Nanobody substitutions against an actinomycete histidine kinase

The target was a histidine kinase from Actinomycetes, possibly a single domain of it: MQSERIDRVIAAVSAVDGVIGLHSAPGVPTTYLPGRIVGGVRLNDSGGKVHVVLELRSALLETAERVRQAASVAAGVPVDVVVGDVAAPESLSSPTPRSEQ

The starting nanobody, numbered sequentially along its chain, was: QVQLQESGGGLVQPGGSLRLSCAASGFTSDDALMSWVRQAPGEGREWVSSIASYNGNIYYADSVKGRFTIARDNVKNTLYLLMDSLKSDDTAVYYCARIDLNSPRPRYKYWGQGTQVTVSS

This is the structural model for those sequences.
């Protein structure tokens, strides 16, 4: 039940366009499950928290709101969102080389 | 190496059915979520369904529960989405994607190119 809710939230939040992933850093909300420690998400009966890493783009607040909605629907309770970091999109792993001269 | 490729999309009438396939290669059976994610025109991405490789648990978004069935053939390393009772708001590009749950930052690292599902009256 708890692992199902956590996995649903992970799946739903990570699917939002502009989300790189959960924020794995010291001090993030953490869930302890049998055999697993899940950083970046914590849920209880009345609410939850998710910390995410977002792509650097012009619509960061809009992305964060979509994360909040997706997480809340998946968890079945209101979920607060913290943007813990902003990073370059993964699709830029091979930037166009500068043709020089 | 590692790749995902979706197929099986098409045009159907409301109430119709489709089966999507996602051929996956190079993946292990480690702690992963294999997922279907869709994106309707002009909208953000929406998670549809996942299966956890480590225990076989299956998860659905409320909007598709009871109508869609996710399944995995471990021998062929293929993920399926059986869609029944399709509605016009199921119209979207459907993507297959994978999260490695043992990663320090769980995320969908690779996505297929998507397959179009269109439900029109």
């Amino acid at each position: 039940m708890q692992s199902e809710r956590i996995d649903r939230v992970i799946a739903a939040v990570s699917a939002v366009d502009g989300v790189i992933g959960l924020h794995s850093a010291p001090g993030v909300p953490t869930t302890y499950l049998p055999g697993r420690i899940v950083g970046g998400v914590r849920l209880n009966d009345s609410g939850g928290k998710v910390h995410v890493v977002l792509e650097l783009r012009s619509a960061l607040l809009e992305t964060a709101e979509r994360v909040r909605q997706a997480a809340s629907v998946a968890a079945g309770v209101p979920v607060d969102v913290v943007v813990g970091d902003v990073a370059a999109p993964e699709s830029l792993s091979s930037p166009t080389p500068r043709s020089e001269q | 190496q590692v790749q995902l490729q979706e197929s099986g999309g098409g045009l159907v009438q409301p109430g119709g059915s489709l089966r999507l396939s996602c051929a996956a290669s190079g993946f292990t059976s480690d702690d992963a979520l294999m997922s279907w994610v869709r994106q309707a025109p002009g909208e953000g991405r929406e998670w549809v369904s996942s299966i956890a490789s480590y225990n076989g648990n299956i998860y659905y978004a409320d909007s598709v529960k009871g109508r869609f069935t996710i399944a995995r053939d471990n021998v062929k390393n293929t993920l399926y989405l059986l869609m029944d009772s399709l509605k016009s708001d199921d119209t979207a590009v459907y993507y297959c994607a994978r999260i490695d749950l043992n990663s320090p930052r769980p995320r969908y690292k690779y996505w297929g190119q998507g397959t179009q599902v269109t439900v029109s009256s």

The structures and binding effects described here, however plausible, were computed rather than measured.

Trial 1. The nanobody variant with Tyr108 to His showed poorer predicted binding than the starting design, which remained the parent sequence. In CDR3, the tyrosine had rested on the target's helical Ala11, Ser14 and Ala15 and hydrogen-bonded to the Ala11 backbone. The variant could not be placed reliably, but histidine was perhaps too short and polar to cover these small residues.

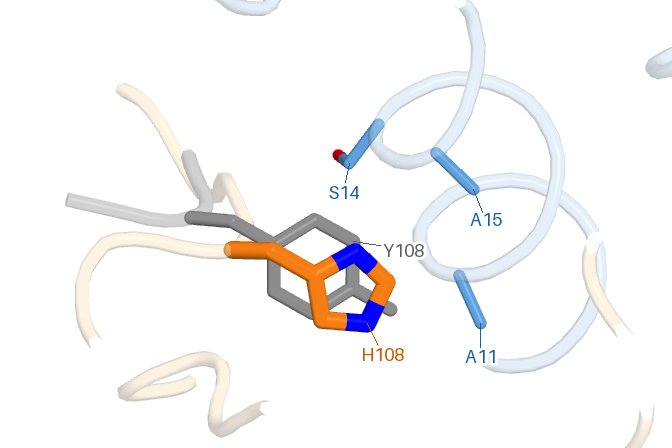
Tyr108 to His, with the old side chain gray, the new one orange, and target Ala11, Ser14 and Ala15 blue. Throughout, dashed lines are the polar contacts of just the one model drawn; the discussion ignores those that don't recur across predictions.

Trial 2. Modelling indicated that Tyr59 to Lys greatly weakened the interface. The CDR2 ring had lain against the target's Glu4, Asp7 and Arg8, and without it no dependable pose emerged. Despite its two acids, this patch seemed to prefer an aromatic face to a flexible positive charge.

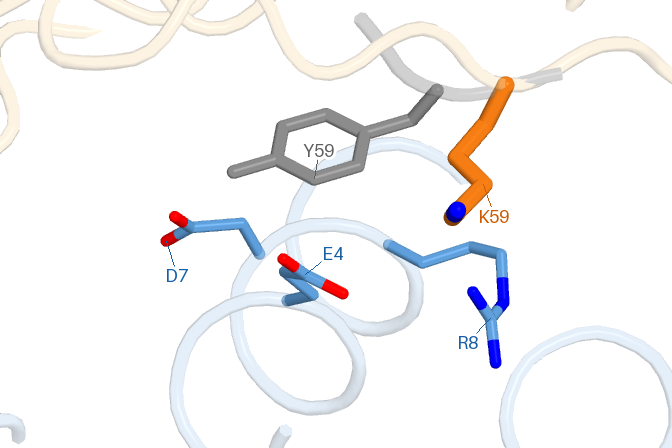
Tyr59 to Lys beside target Glu4, Asp7 and Arg8.

Trial 3. The variant assessed next combined Leu33 to Ile with Ser50 to Ile, and its computed binding was far weaker than the parent's. Leu33 in CDR1 had contacted target Asp7, Ile10 and Ala11, while Ser50 in CDR2 only grazed Ala11. Two beta-branched side chains may have crowded the helix, but the pose was uncertain and neither substitution was tested alone.

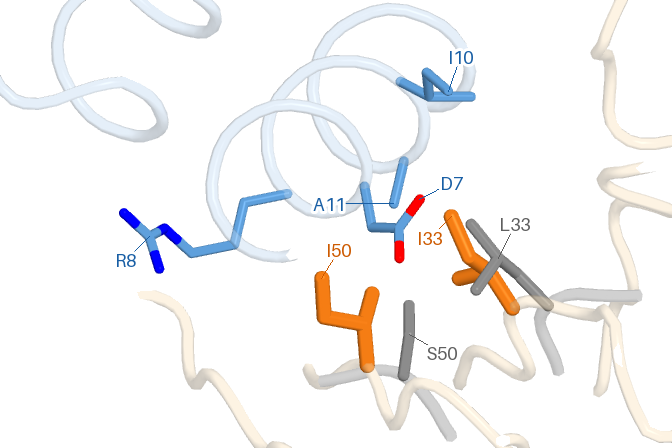
Leu33 to Ile and Ser50 to Ile, with target Asp7, Arg8, Ile10 and Ala11.

Trial 4. Leu101 to Asp plus Tyr108 to Ile, set against the parent sequence, left a large predicted advantage with the parent. In CDR3, Leu101 had leaned on target Arg36, and Tyr108 had covered the helix. Aspartate could in principle pair with that arginine, whereas isoleucine could not supply the tyrosine's hydrogen bond. With no trustworthy pose and two simultaneous changes, the cause stayed open.

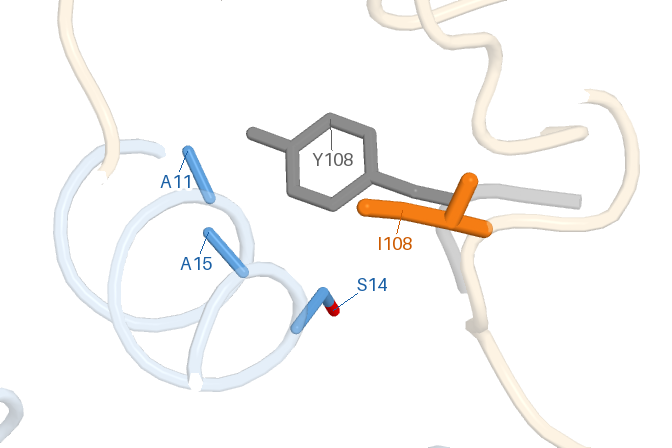
Tyr108 to Ile beside target Ala11, Ser14 and Ala15.

Trial 5. Carrying Tyr59 to Trp, the nanobody was expected to bind more strongly, and it became the parent sequence. Tryptophan met the same target residues as tyrosine: Glu4, Asp7 and Arg8. Its broader ring may have covered the aliphatic parts of those side chains more fully in this setting.

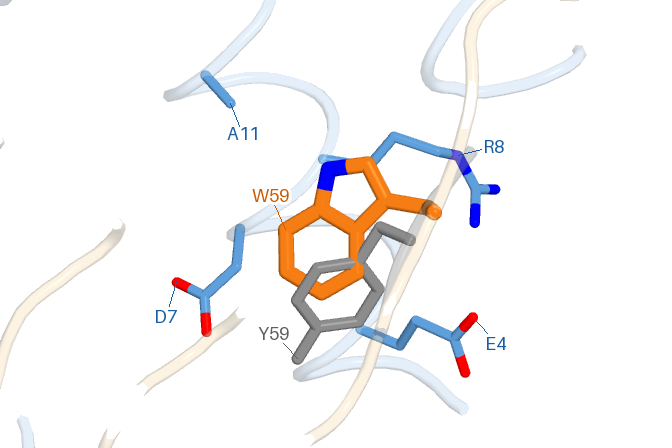
Tyr59 to Trp with target Glu4, Asp7, Arg8 and Ala11.

Trial 6. The variant with Ser53 to Leu and Ile58 to Thr showed better predicted binding, and both substitutions were carried forward. Neither CDR2 position touched the target consistently, before or after. Nearby, the nanobody's Asn55 gained a hydrogen bond to target Glu4, while Trp59 lost contact with that glutamate. An indirect adjustment of the loop was plausible, though neither substitution could be credited individually.

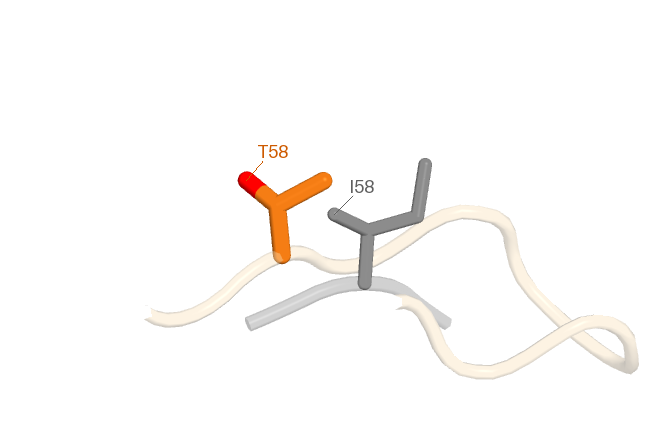
Ile58 to Thr, with no target residue near enough to draw.

Trial 7. By the model's account, Arg105 to Ile left the interface about as strong as before, and it was not adopted. The CDR3 arginine had only brushed target Leu22, and isoleucine brushed Leu22 and Ser24. Such marginal contact apparently offered little to gain or lose.

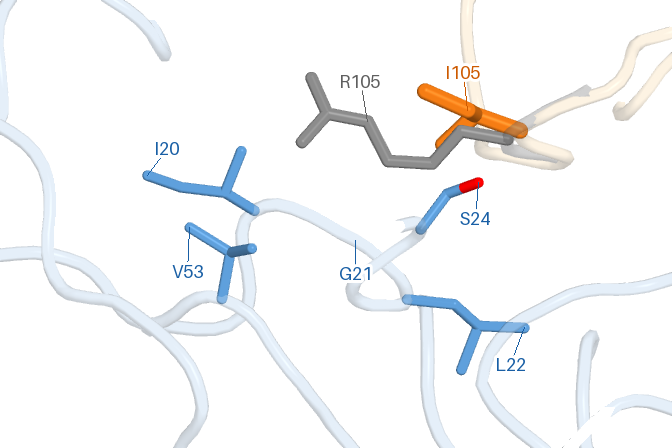
Arg105 to Ile near target Ile20, Gly21, Leu22 and Ser24.

Trial 8. Asn55 to Asp was assessed next, and its computed binding was on par with that of the parent sequence, which was retained. The CDR2 asparagine's hydrogen bond to target Glu4 disappeared, and aspartate found no lasting partner, unsurprisingly for one acid near another. That bond seemed to contribute little.

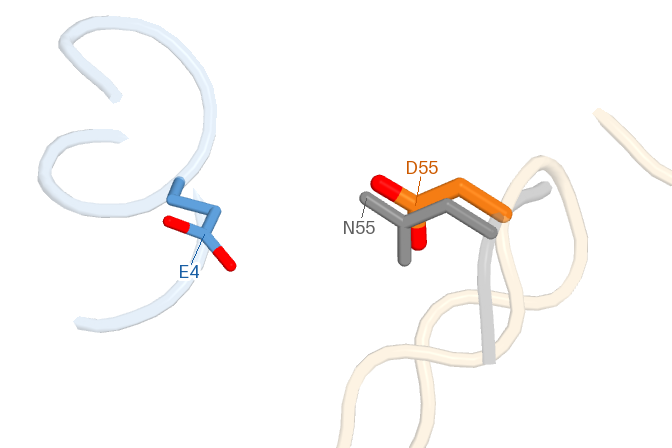
Asn55 to Asp beside target Glu4.

Trial 9. Pro106 to Leu, compared with the parent sequence, gave the variant a large predicted advantage and made it the new parent. The CDR3 proline had been resting on target Ile10. Leucine reached both Ile10 and Leu22 and formed a main-chain hydrogen bond with Leu22, a strand residue. Unlike proline, leucine has a backbone NH to donate, so strand pairing and hydrophobic packing may both have helped.

The pose also shifted. The nanobody gained packing of Leu33 against target Ile10 and Tyr54 against target Asp7, plus a hydrogen bond from its Pro104 backbone to target Ser24. Its Leu33, Asn55 and Leu101 let go of target Ala11, Glu4 and Asp7, respectively.

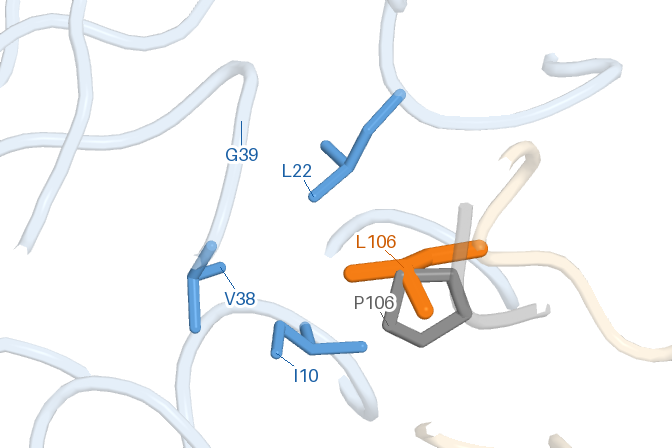
Pro106 to Leu among target Ile10, Leu22, Val38 and Gly39.

Trial 10. With Trp59 to Tyr, the nanobody was predicted to bind much like its parent, so tryptophan stayed. Tyrosine kept the contacts with target Asp7 and Arg8 and added Glu4, while framework Trp47 picked up target Ala11 and Ala12. Tryptophan's earlier edge apparently depended on the surrounding sequence or pose.

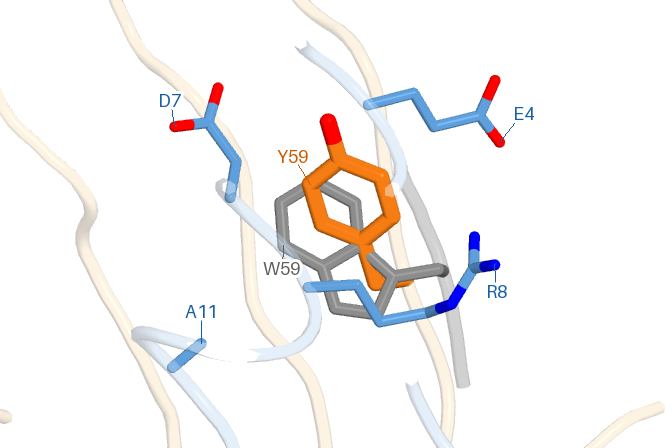
Trp59 to Tyr with target Glu4, Asp7, Arg8 and Ala11.

Trial 11. The variant combining Ser50 to Ile and Arg107 to Ser showed far poorer computed binding. Arg107 in CDR3 had lain against target Ile20 and formed a salt bridge with Glu90, whereas serine merely skimmed Ser14, Ile20 and Gly21. Ile50 made fuller contact with target Ala11, and the nanobody's Trp47 and Trp59 also gained contacts, without compensating. Losing the arginine was a plausible cost, but Ile50 could have contributed too.

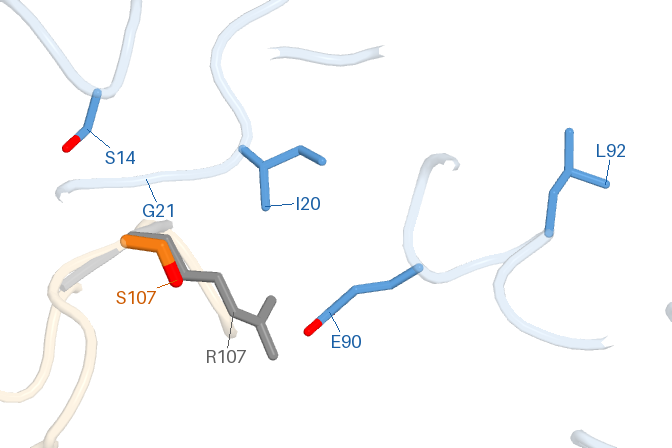
Arg107 to Ser near target Ser14, Ile20, Gly21 and Glu90.

Trial 12. Modelling suggested that Tyr108 to Thr weakened the interface. Threonine kept none of the tyrosine's hold on target Ala11, Ser14 and Ala15. The nanobody shifted, bringing its Leu33 onto Ala11 and its Ile99 and Lys109 to Ser14, but breaking the main-chain bond from Leu106 to target Leu22. The tyrosine therefore seemed to help position the rest of CDR3.

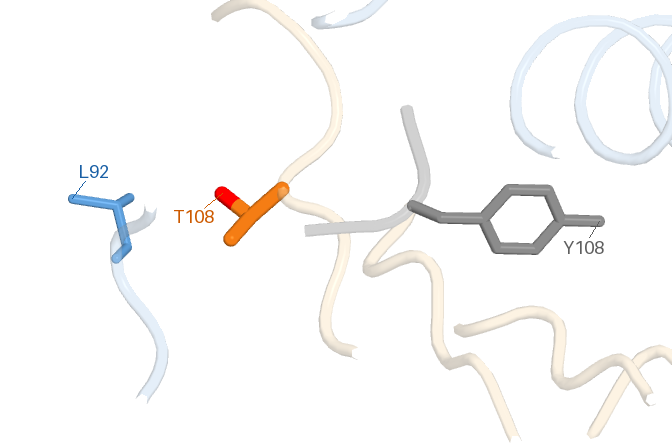
Tyr108 to Thr near target Leu92, with the old binder superimposed on the new pose.

Trial 13. The variant examined here was Pro104 to Leu, whose predicted binding roughly matched the parent's. The backbone hydrogen bond to target Ser24 survived, and leucine added packing against that serine. Further contacts appeared, including a hydrogen bond from framework Arg45 to the target's Val19 backbone, but brought no evident benefit, and proline stayed.

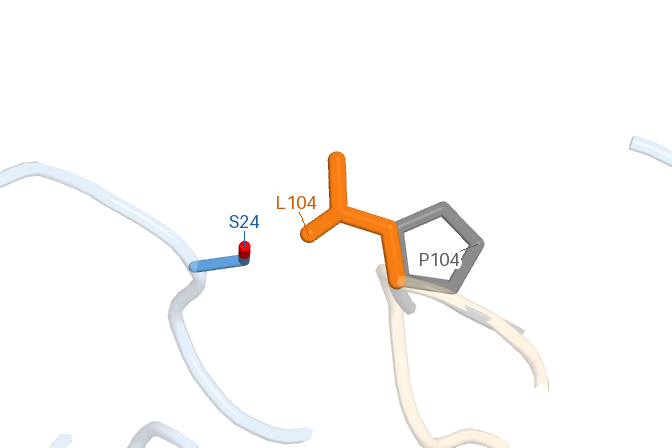
Pro104 to Leu beside target Ser24.

Trial 14. Arg105 to Lys against the parent sequence was a predicted tie, and the parent stood. By now the arginine formed a salt bridge with target Glu90, while lysine made no persistent contact. The bridge looked dispensable, perhaps because the nanobody's Arg107 also engaged that glutamate.

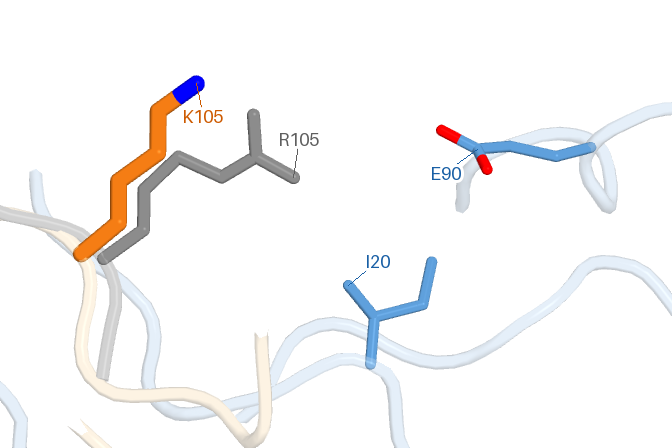
Arg105 to Lys near target Ile20 and Glu90.

Trial 15. Bearing Pro104 to Thr, the nanobody was expected to bind about as well as the parent, which again was kept. The hydrogen bond to target Ser24 persisted. Because it came from the backbone, it presumably mattered little whether proline, leucine or threonine occupied the position.

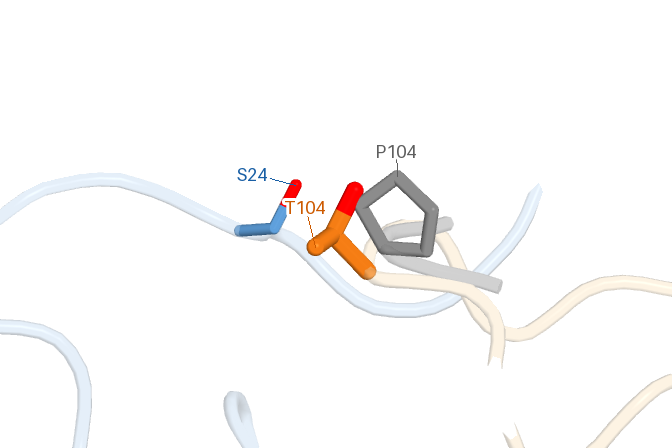
Pro104 to Thr beside target Ser24.

Trial 16. The Ala52 to His variant showed poorer modelled binding. Both side chains made only glancing contact with target Asp7, but the CDR2 neighbour Tyr54 lost its hydrogen bond and packing with that aspartate. The bulkier histidine probably displaced the tyrosine, a loss that new contacts from the nanobody's Leu33, Trp47 and Trp59 did not offset.

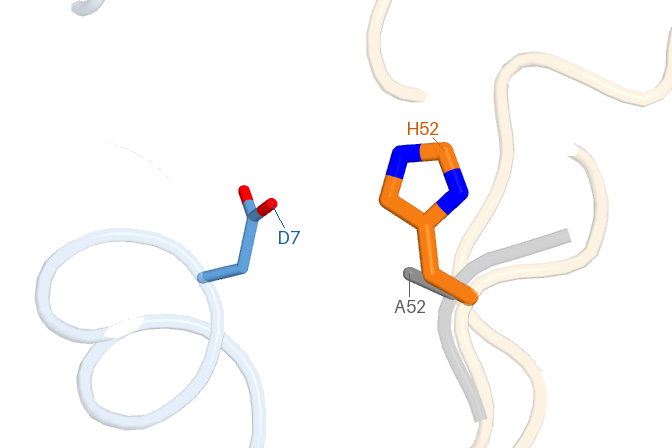
Ala52 to His beside target Asp7.

Trial 17. According to the model, Arg107 to Val weakened the interface. Valine kept the packing against target Ile20 and added Gly21, but could not form the salt bridge to Glu90. This suggested that arginine's reach and charge mattered beyond its hydrophobic contact.

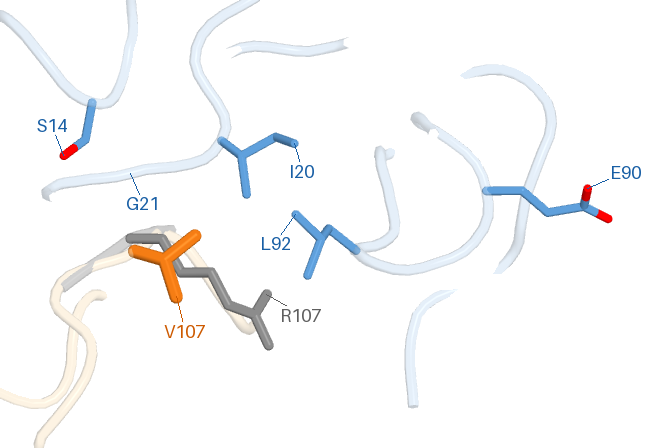
Arg107 to Val near target Ser14, Ile20, Gly21 and Glu90.

Trial 18. When Leu106 to Val was assessed, its computed binding was weaker than the parent's. Valine retained contact with target Ile10 and Leu22, including the main-chain bond, and the nanobody's Arg107 and Lys109 gained interactions with target Glu100. The contacts alone did not explain the decline, though the shorter side chain may have filled the hydrophobic site less well.

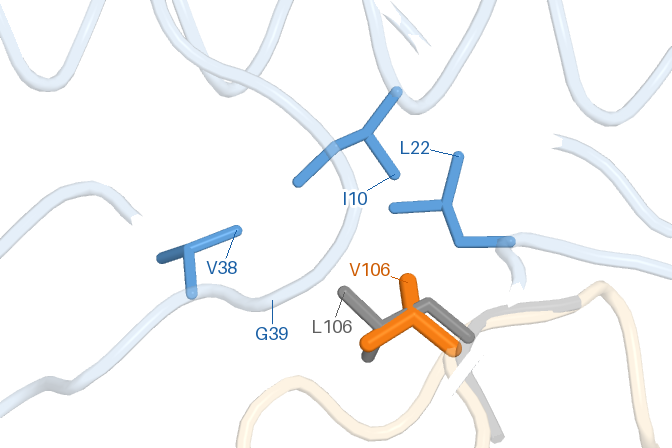
Leu106 to Val among target Ile10, Leu22, Val38 and Gly39.

Trial 19. Weighing Trp59 to Tyr plus Leu106 to Pro against the parent sequence gave the parent a large predicted advantage. Tyr59 touched target Glu4 and Arg8, where tryptophan had touched Asp7 and Arg8. Proline still met target Leu22 but lost the main-chain bond and the Ile10 contact. Since Trp59 to Tyr alone had been neutral in trial 10, proline was the likely cause.

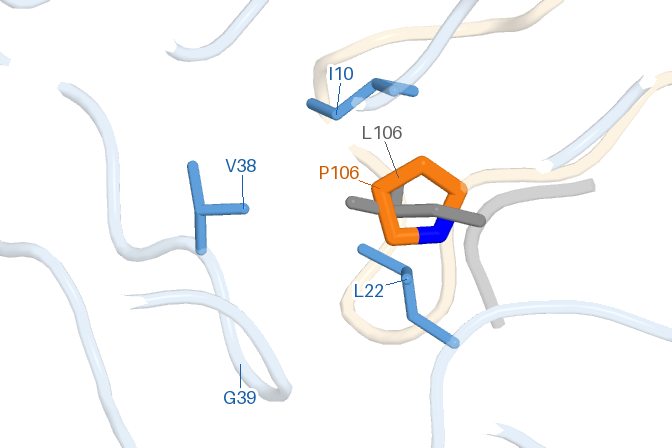
Leu106 to Pro among target Ile10, Leu22, Val38 and Gly39.

The best design came from trial 9 and carried Ser53 to Leu, Ile58 to Thr, Tyr59 to Trp and Pro106 to Leu. Its interface was confidently modelled, and its predicted binding was far better than that of the starting nanobody.

Its sequence was: QVQLQESGGGLVQPGGSLRLSCAASGFTSDDALMSWVRQAPGEGREWVSSIALYNGNTWYADSVKGRFTIARDNVKNTLYLLMDSLKSDDTAVYYCARIDLNSPRLRYKYWGQGTQVTVSS

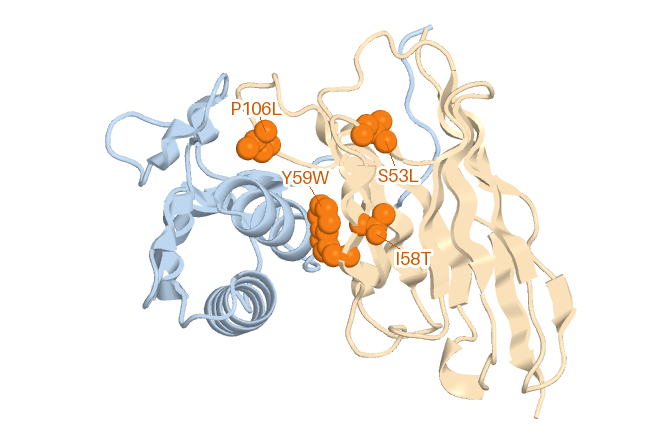
The final complex, with the target pale blue, the nanobody pale orange and the substituted side chains as orange spheres.

Overall, the predictions favored a binder that gripped both the target's first helix and the strand containing Leu22. The clearest preference was for leucine at nanobody position 106, spanning target Ile10 and Leu22 with its backbone free to hydrogen-bond. The predictions also favored Tyr108 over target Ala11, Ser14 and Ala15, Arg107 reaching target Ile20 and Glu90, and tryptophan or tyrosine at position 59 against target Asp7 and Arg8. A small residue at position 52 seemed to let Tyr54 engage target Asp7. Leu53 and Thr58 helped when introduced together, while positions 55, 104 and 105 tolerated the substitutions tried.

On the same predicted evidence, the things to avoid in the nanobody were proline or valine at 106, smaller replacements for Tyr108 or Arg107, lysine at 59 and histidine at 52. Isoleucine at 50 was suspect, although it was never tested alone.